Mutating a minibinder against a CopG domain protein

The starting design is a helical minibinder of 93 residues, modelled against a ribbon-helix-helix CopG domain-containing protein from Pseudomonadota. Every structure and binding verdict here comes from computation, not experiment.

Target sequence: MVSLAREQAKLESVRVLRARLRAEGRILVQADLPGDLVTELDRRKNEAGLRGRTPIIEEALRFYFEQKQGS

Starting design: SLFLGRNLTKEQKKILLEVVKNTYNDQGGSLKIEEIKILAIEYLDDAVERGMLYKSKYELEDIVYAMIEVLEEYGDSLTPEQLFDEARRRLAQ

The two are predicted to dock like this:
Amino acid sequence: MVSLAREQAKLESVRVLRARLRAEGRILVQADLPGDLVTELDRRKNEAGLRGRTPIIEEALRFYFEQKQGS
Amino acid sequence: SLFLGRNLTKEQKKILLEVVKNTYNDQGGSLKIEEIKILAIEYLDDAVERGMLYKSKYELEDIVYAMIEVLEEYGDSLTPEQLFDEARRRLAQ
């Protein structure tokens, strides 16, 4: 029954993560992007000392929506 | 039975590396390392369900966990093959 307990622990971990993200108002998304944009994302995250792309993407989207609202 | 990725083809290793590296690079700024591991396992399960990988159930999960820890420690300084080989080395201890 070791494999059953491991599967149950995995399912519980996913449930806890999704509940935390929902409580924070965050939704996981996946997008295929042109490679040159991904290269620039990685350059910027590395310059900022960030592990991942998400903070750069969020900043860019907030900037874009602010500009469209002002236009 | 412990395979440690022994039976994976070169293409299957590439798919595994893409799952792990893209999960880490996409999610790292907003999630803790343990949460990145959880998502990587979910994406591994999806790849197996789609027939892209042969599931050696707990061996692939253990390799994925180890690969994410190696990425956290070394970042992008390792080649894909070095990343995979270091993860396997840690599991063999």

The binder's first helix and the following loop sit beside target residues R51 to T54. Its second helix lies along the target's S13, V14, L17 and R20, and its third faces the target's R6, E7 and K10. Each step mutates the parent sequence, meaning the best design so far.

1. What's the predicted effect of L39M on binding? Negative. L39, in the binder's second helix, rests against the target's L17 and L28. Branched leucine may fit this hydrophobic patch better than flexible methionine, but the variant cannot be placed reliably, so its contacts are unknown. L39 stays.

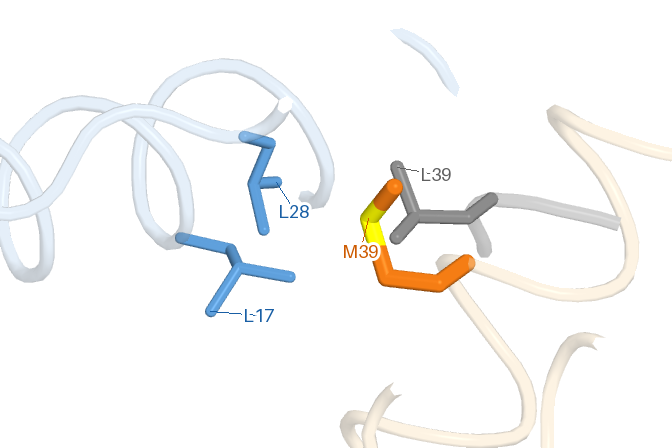
L39M beside target L17 and L28, with the old side chain gray, the new one orange and target residues blue. Dashes in these pictures mark polar contacts in a single prediction; some don't hold up in repeat predictions, and the text doesn't count them.

2. Do N22Y and D62W together affect binding? They seem to: predicted binding weakens. In the parent, first-helix N22 grazes target R53, and third-helix D62 forms a salt bridge with target R6. Tryptophan cannot replace that charge, but with two mutations and no dependable model of the complex, the cause is unsettled. Neither is kept.

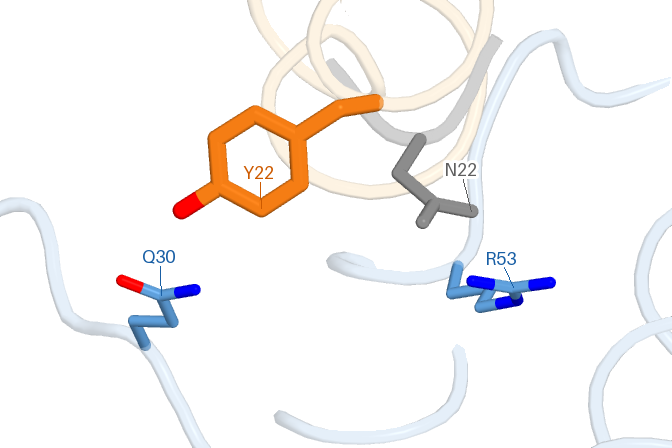
N22Y with target Q30 and R53.

3. Would Q27F with I41A hurt the binder's grip? No, the pair is predicted to improve it greatly. Q27, at the end of the binder's first helix, only skims target L28 and T54, whereas F27 settles against L28. Second-helix position 41 hardly reaches target K10 before or after. Binder D26 and G28 gain backbone-to-backbone hydrogen bonds with target R53 and G52, while binder G28 and L31 lose their bonds to target R51. Covering a hydrophobic residue plausibly helps, though this step does not separate the mutations. Both enter the parent sequence.

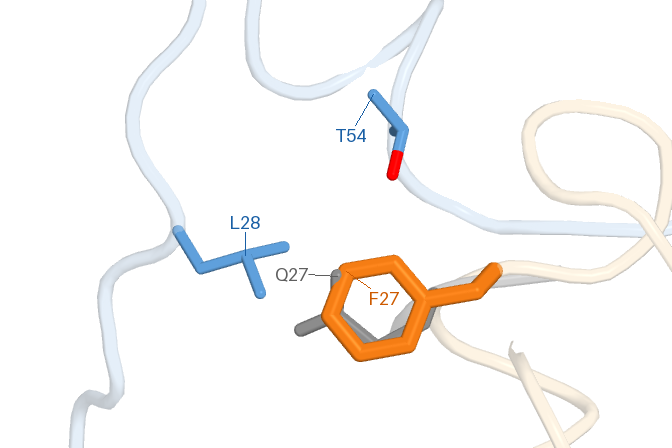
Q27F with target L28 and T54.

4. Gain, loss or no change from L31R? A large predicted loss. L31, in the binder's loop, leans on target L21. Arginine keeps that contact and adds a salt bridge to target E24, but it also comes near the positive target R26, and binder L39 loses touch with target L28. Repulsion and disturbed packing may outweigh the new bridge. L31 stays.

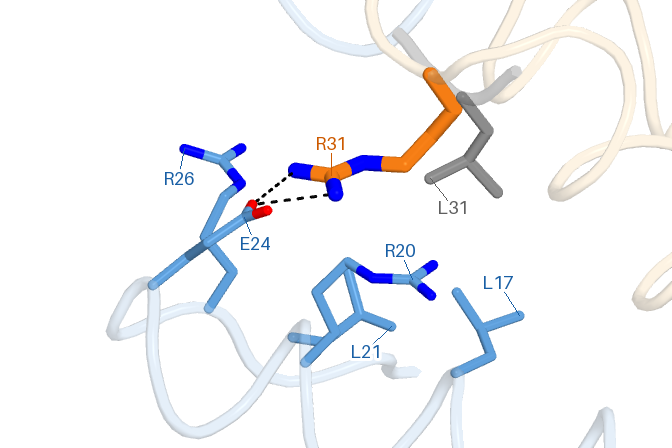
L31R among target L17, R20, L21, E24 and R26.

5. I need a binder at least as good as the parent sequence. Does E42M clear that bar? Yes, it is predicted to surpass it. Binder E42, in the second helix, paired with target R18 in the starting design but now just lies against target V14. Methionine keeps this contact, and an uncharged side chain probably suits a valine neighbour better. M42 is carried forward.

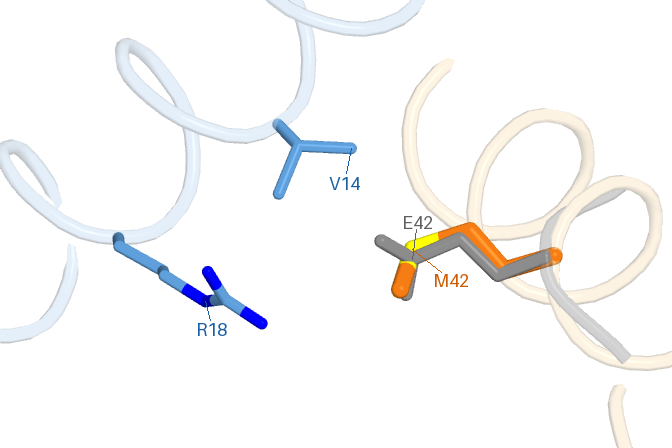
E42M with target V14 and R18.

6. What is E61Q's computed effect on binding? Negative. Binder E61, in the third helix, forms salt bridges with target R6 and K10, despite lying near the acidic target E7. Glutamine offers only a hydrogen bond to K10, suggesting that the attraction is worth more than relief from the repulsion. E61 stays.

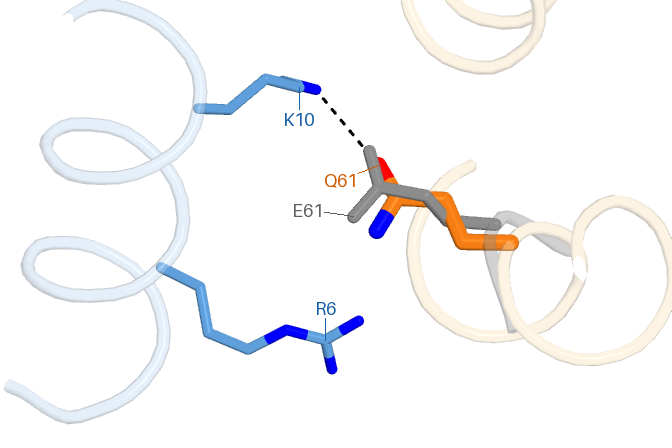
E61Q with target R6 and K10.

7. Can you tell me whether Y24E, K57N and D62E together affect binding? They appear to: modelled binding weakens. In the binder's first helix, Y24 lies against target R51 and hydrogen-bonds to it, while E24 scarcely reaches it. In the third helix, N57 gives up lysine's salt bridge to target E7, and E62 preserves the bridge to target R6. Either loss could contribute, and all three mutations are dropped.

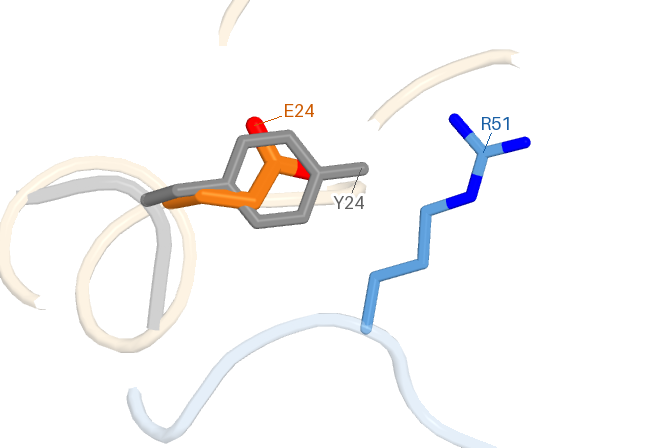
Y24E with target R51.

8. Would F27L hurt the binder's grip on the target? Yes, it is expected to weaken it. Binder F27 presses against target L28, but the smaller leucine only brushes L28 and T54. Hydrophobic character alone seems insufficient here without the ring's reach. F27 stays.

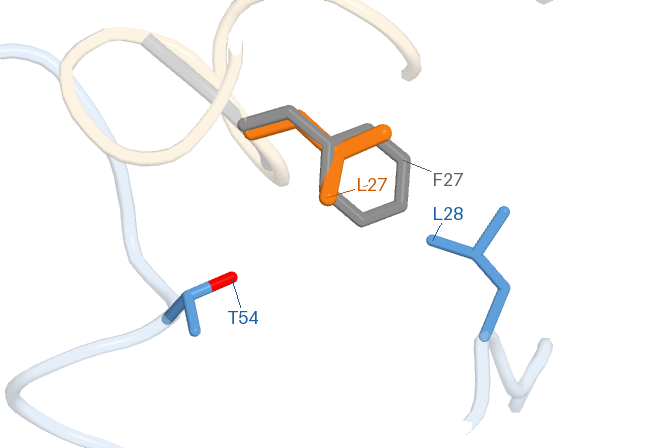
F27L with target L28 and T54.

9. Gain, loss or no change from D62Q? A predicted loss. The salt bridge from binder D62 to target R6 disappears, and glutamine finds no lasting partner. Binder Y58 also slips off target S3. This single mutation suggests that the negative charge matters, and D62 is retained.

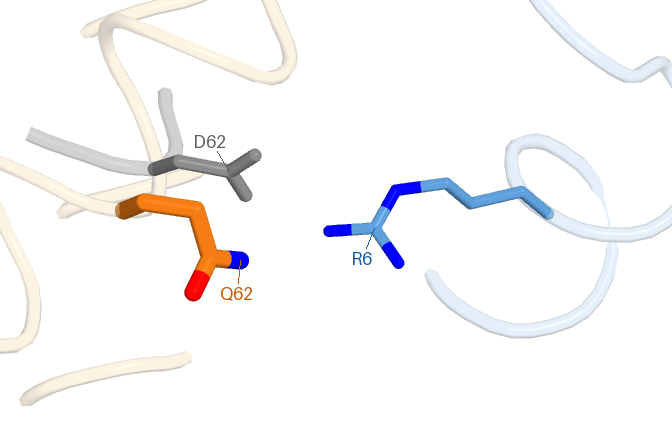
D62Q with target R6.

10. Is the F27Y variant at least as good as the parent sequence? Yes, its predicted binding is about the same. Tyrosine covers target L28 as phenylalanine does, although binder D26 loses its backbone-to-backbone hydrogen bond with target R53. Either aromatic ring seems to serve. With no clear gain, the parent keeps F27.

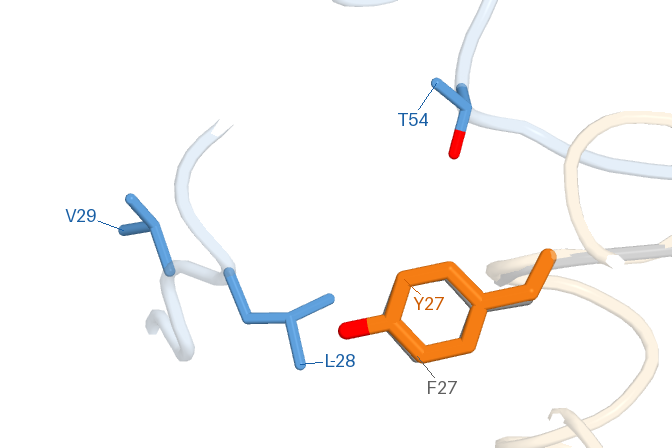
F27Y with target L28, V29 and T54.

11. What's the predicted effect of combining Y58H, E61L and D76R? Strongly negative. Binder Y58, in the third helix, nestles against target S3, R6 and E7, and binder E61 pairs with R6 and K10. The binder's loop residue D76 only skirts target K45 and N46. None of the replacements holds a contact, and binder K57 and D62 lose their salt bridges too. This stretch of helix appears to let go, though no one mutation can be blamed. The parent is unchanged.

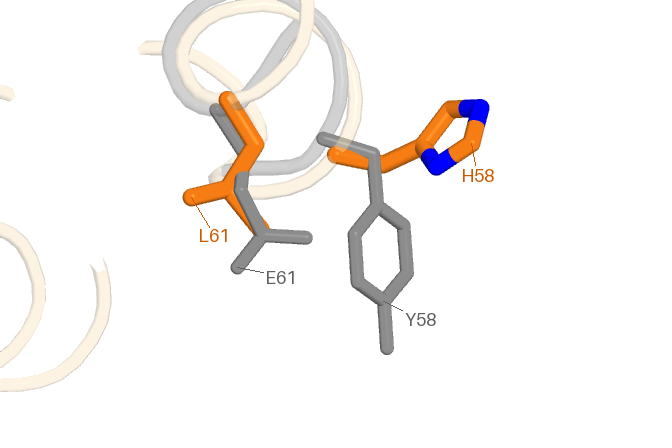
Y58H and E61L, with the old binder laid onto the new pose and no target residue close enough to draw.

12. Do N22D and D76F change how the binder binds? They seem to: computed binding weakens. Binder N22 now hydrogen-bonds to target R53, and aspartate hardly engages it despite the complementary charge. Position 76 remains at the fringe, near target K45. The lost bond may be responsible, but the mutations are not tested apart, and neither is kept.

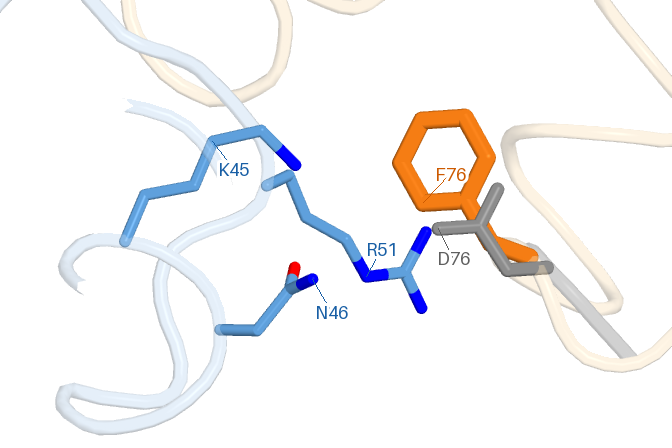
D76F with target K45, N46 and R51.

13. Would N25E with I38E hurt the binder's grip? Yes, predicted binding is far weaker. Binder N25, in the first helix, rests on target K45. Glutamate there gains a salt bridge with target R53 but approaches the acidic target D42. In the second helix, I38 lies against target S13 and V14, whereas E38 meets K10 and S13. Repulsion, lost hydrophobic contact or both could explain the drop. Both mutations are discarded.

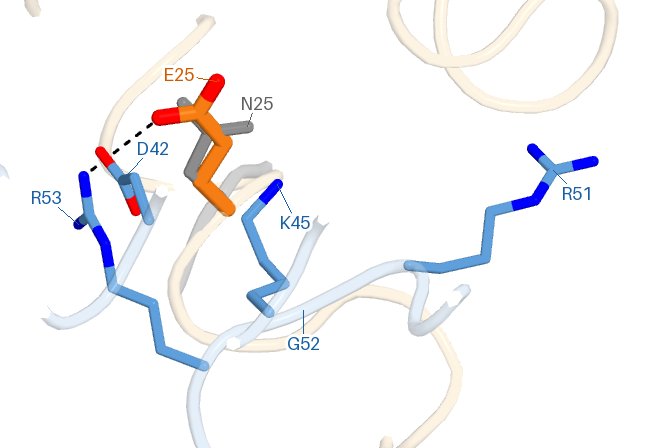
N25E among target D42, K45, R51, G52 and R53.

14. Gain, loss or no change from K57Y? Essentially no predicted change. Binder K57 bridges to target E7 but sits near the positive target K10. Tyrosine does neither and merely grazes target M1 and V2, so the lost attraction and repulsion may roughly cancel. K57 stays.

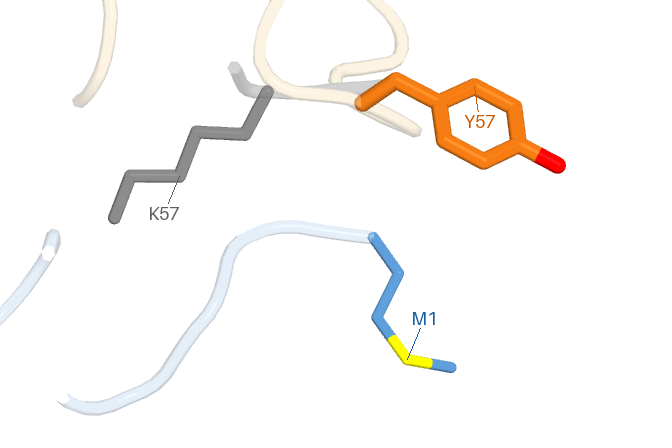
K57Y with target M1, the old binder laid onto the new pose.

15. I need to match or beat the parent sequence. Does D26N with G28Y clear that bar? No, it is predicted to fall short. Binder D26, in the first helix, holds target R53 by a salt bridge and a backbone-to-backbone hydrogen bond, which asparagine trades for an ordinary hydrogen bond. In the loop, Y28 leans on target R51 but loses glycine's backbone bond to target G52. Either change may loosen the close pairing of the chains, and neither is kept.

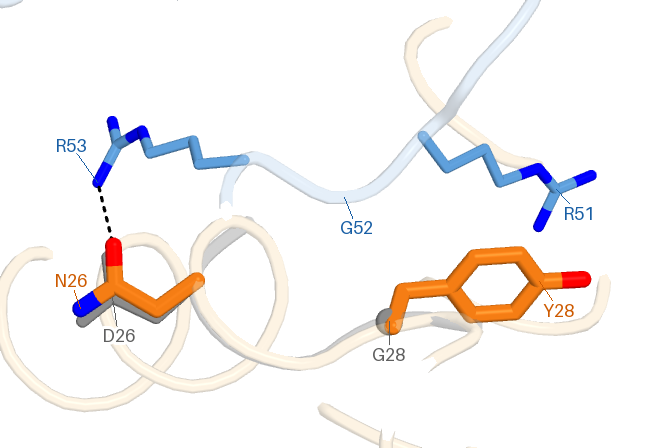
D26N and G28Y with target R51, G52 and R53.

16. What's the modelled effect of S30N on binding? Negative. Serine and asparagine at this binder loop position both sit against target T54, so the contacts do not explain the result. S30 stays.

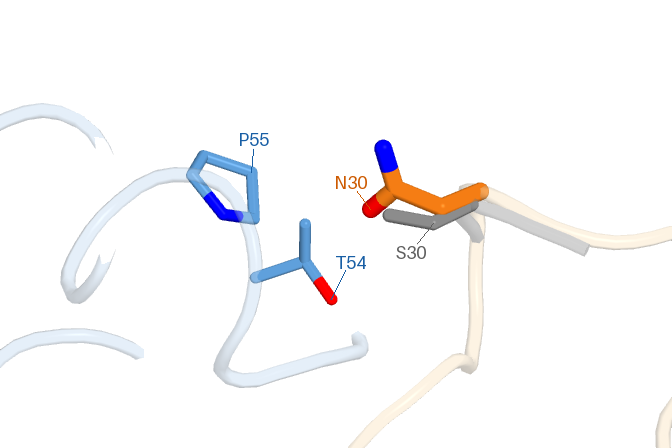
S30N with target T54 and P55.

17. Does E35K affect how the binder binds? It seems to: predicted binding weakens sharply. Binder E35, in the second helix, lies on target L17 and forms a salt bridge with target R20. Lysine would put a positive charge opposite that arginine. Repulsion is a likely cause, though no trustworthy arrangement of the complex emerges to show it. E35 stays.

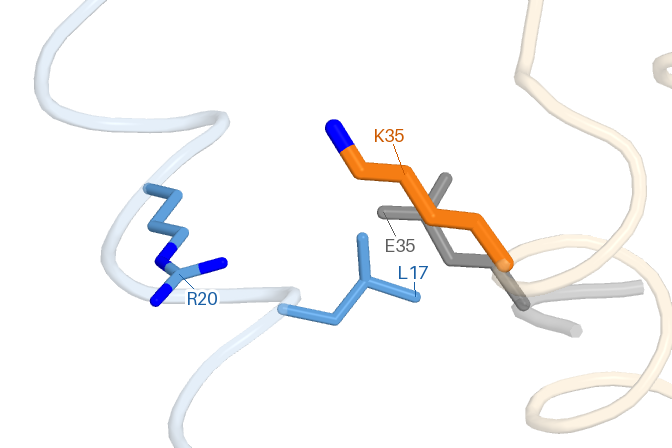
E35K with target L17 and R20.

18. Would M42L, Y43Q and I63L together hurt the binder's grip? No, they are predicted to improve it. In the binder's second helix, L42 meets target V14 as methionine does, while Q43 largely gives up tyrosine's contact with target Q30. Third-helix position 63 has no lasting target partner in either form. The contacts offer no clear reason for the gain, and no single mutation can be credited. All three are carried forward.

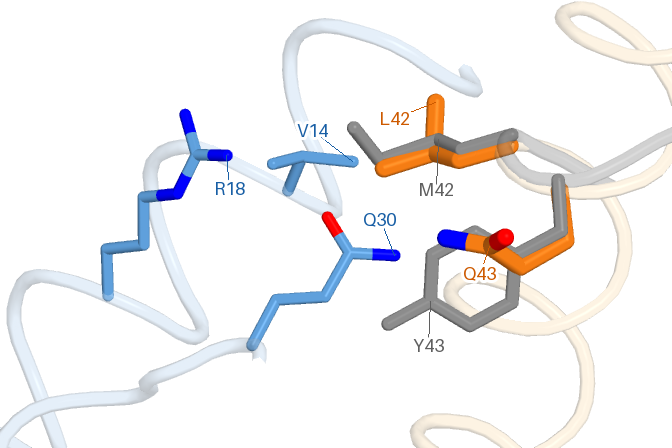
M42L and Y43Q with target V14, R18 and Q30.

19. Gain, loss or no change from L31H with L71F? A large predicted loss. Binder L31 rests on target L21, but histidine only skims it and its neighbours, and binder S30 and I38 lose contact with target T54 and K10, respectively. Third-helix position 71 loses a faint contact with target R51. Together with L31R, this suggests that position 31 prefers a hydrophobic side chain, though L71F may contribute. Neither is kept.

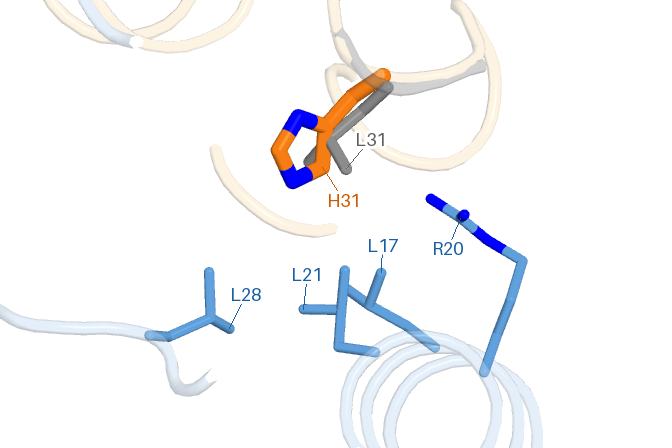
L31H among target L17, R20, L21 and L28.

The best design overall comes from step 18. It carries Q27F, I41A, E42L, Y43Q and I63L, and is predicted to bind far better than the starting design.

Final design: SLFLGRNLTKEQKKILLEVVKNTYNDFGGSLKIEEIKILAALQLDDAVERGMLYKSKYELEDLVYAMIEVLEEYGDSLTPEQLFDEARRRLAQ

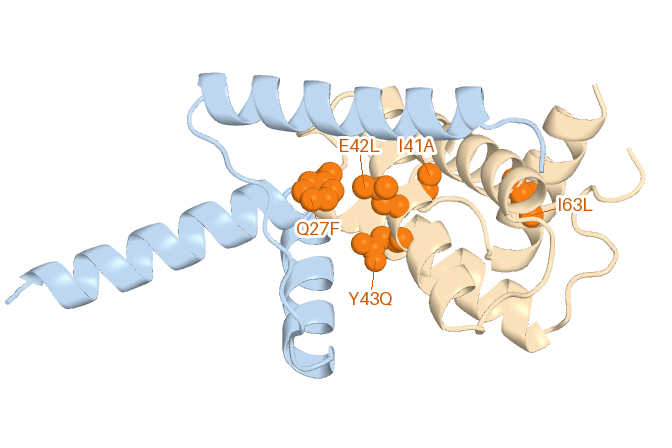
The whole final complex, with the target pale blue, the binder pale orange and side chains that differ from the start as orange spheres.

What does this target want from a binder? The predictions favor hydrophobic cover for the target's V14, L17, L21 and L28. On the binder, that means an aromatic ring at 27, leucines at 31 and 39, and a nonpolar side chain such as methionine or leucine at 42. They also favor acids facing the target's basic residues: E35 opposite R20, E61 opposite R6 and K10, and D62 opposite R6.

Along target R51 to T54, the favored designs keep their backbone hydrogen bonds and the binder's N22, Y24, N25, D26, G28 and S30. Apart from S30, the evidence for these residues comes from combined mutations, as it does for binder I38 and Y58. Binder position 57 accepts lysine or tyrosine.

The predictions argue against neutralizing or reversing the paired acids, shrinking the ring at 27 to leucine, and putting polar or charged side chains at 31. They also caution against adding a salt bridge where the new charge lands beside a target residue of the same sign.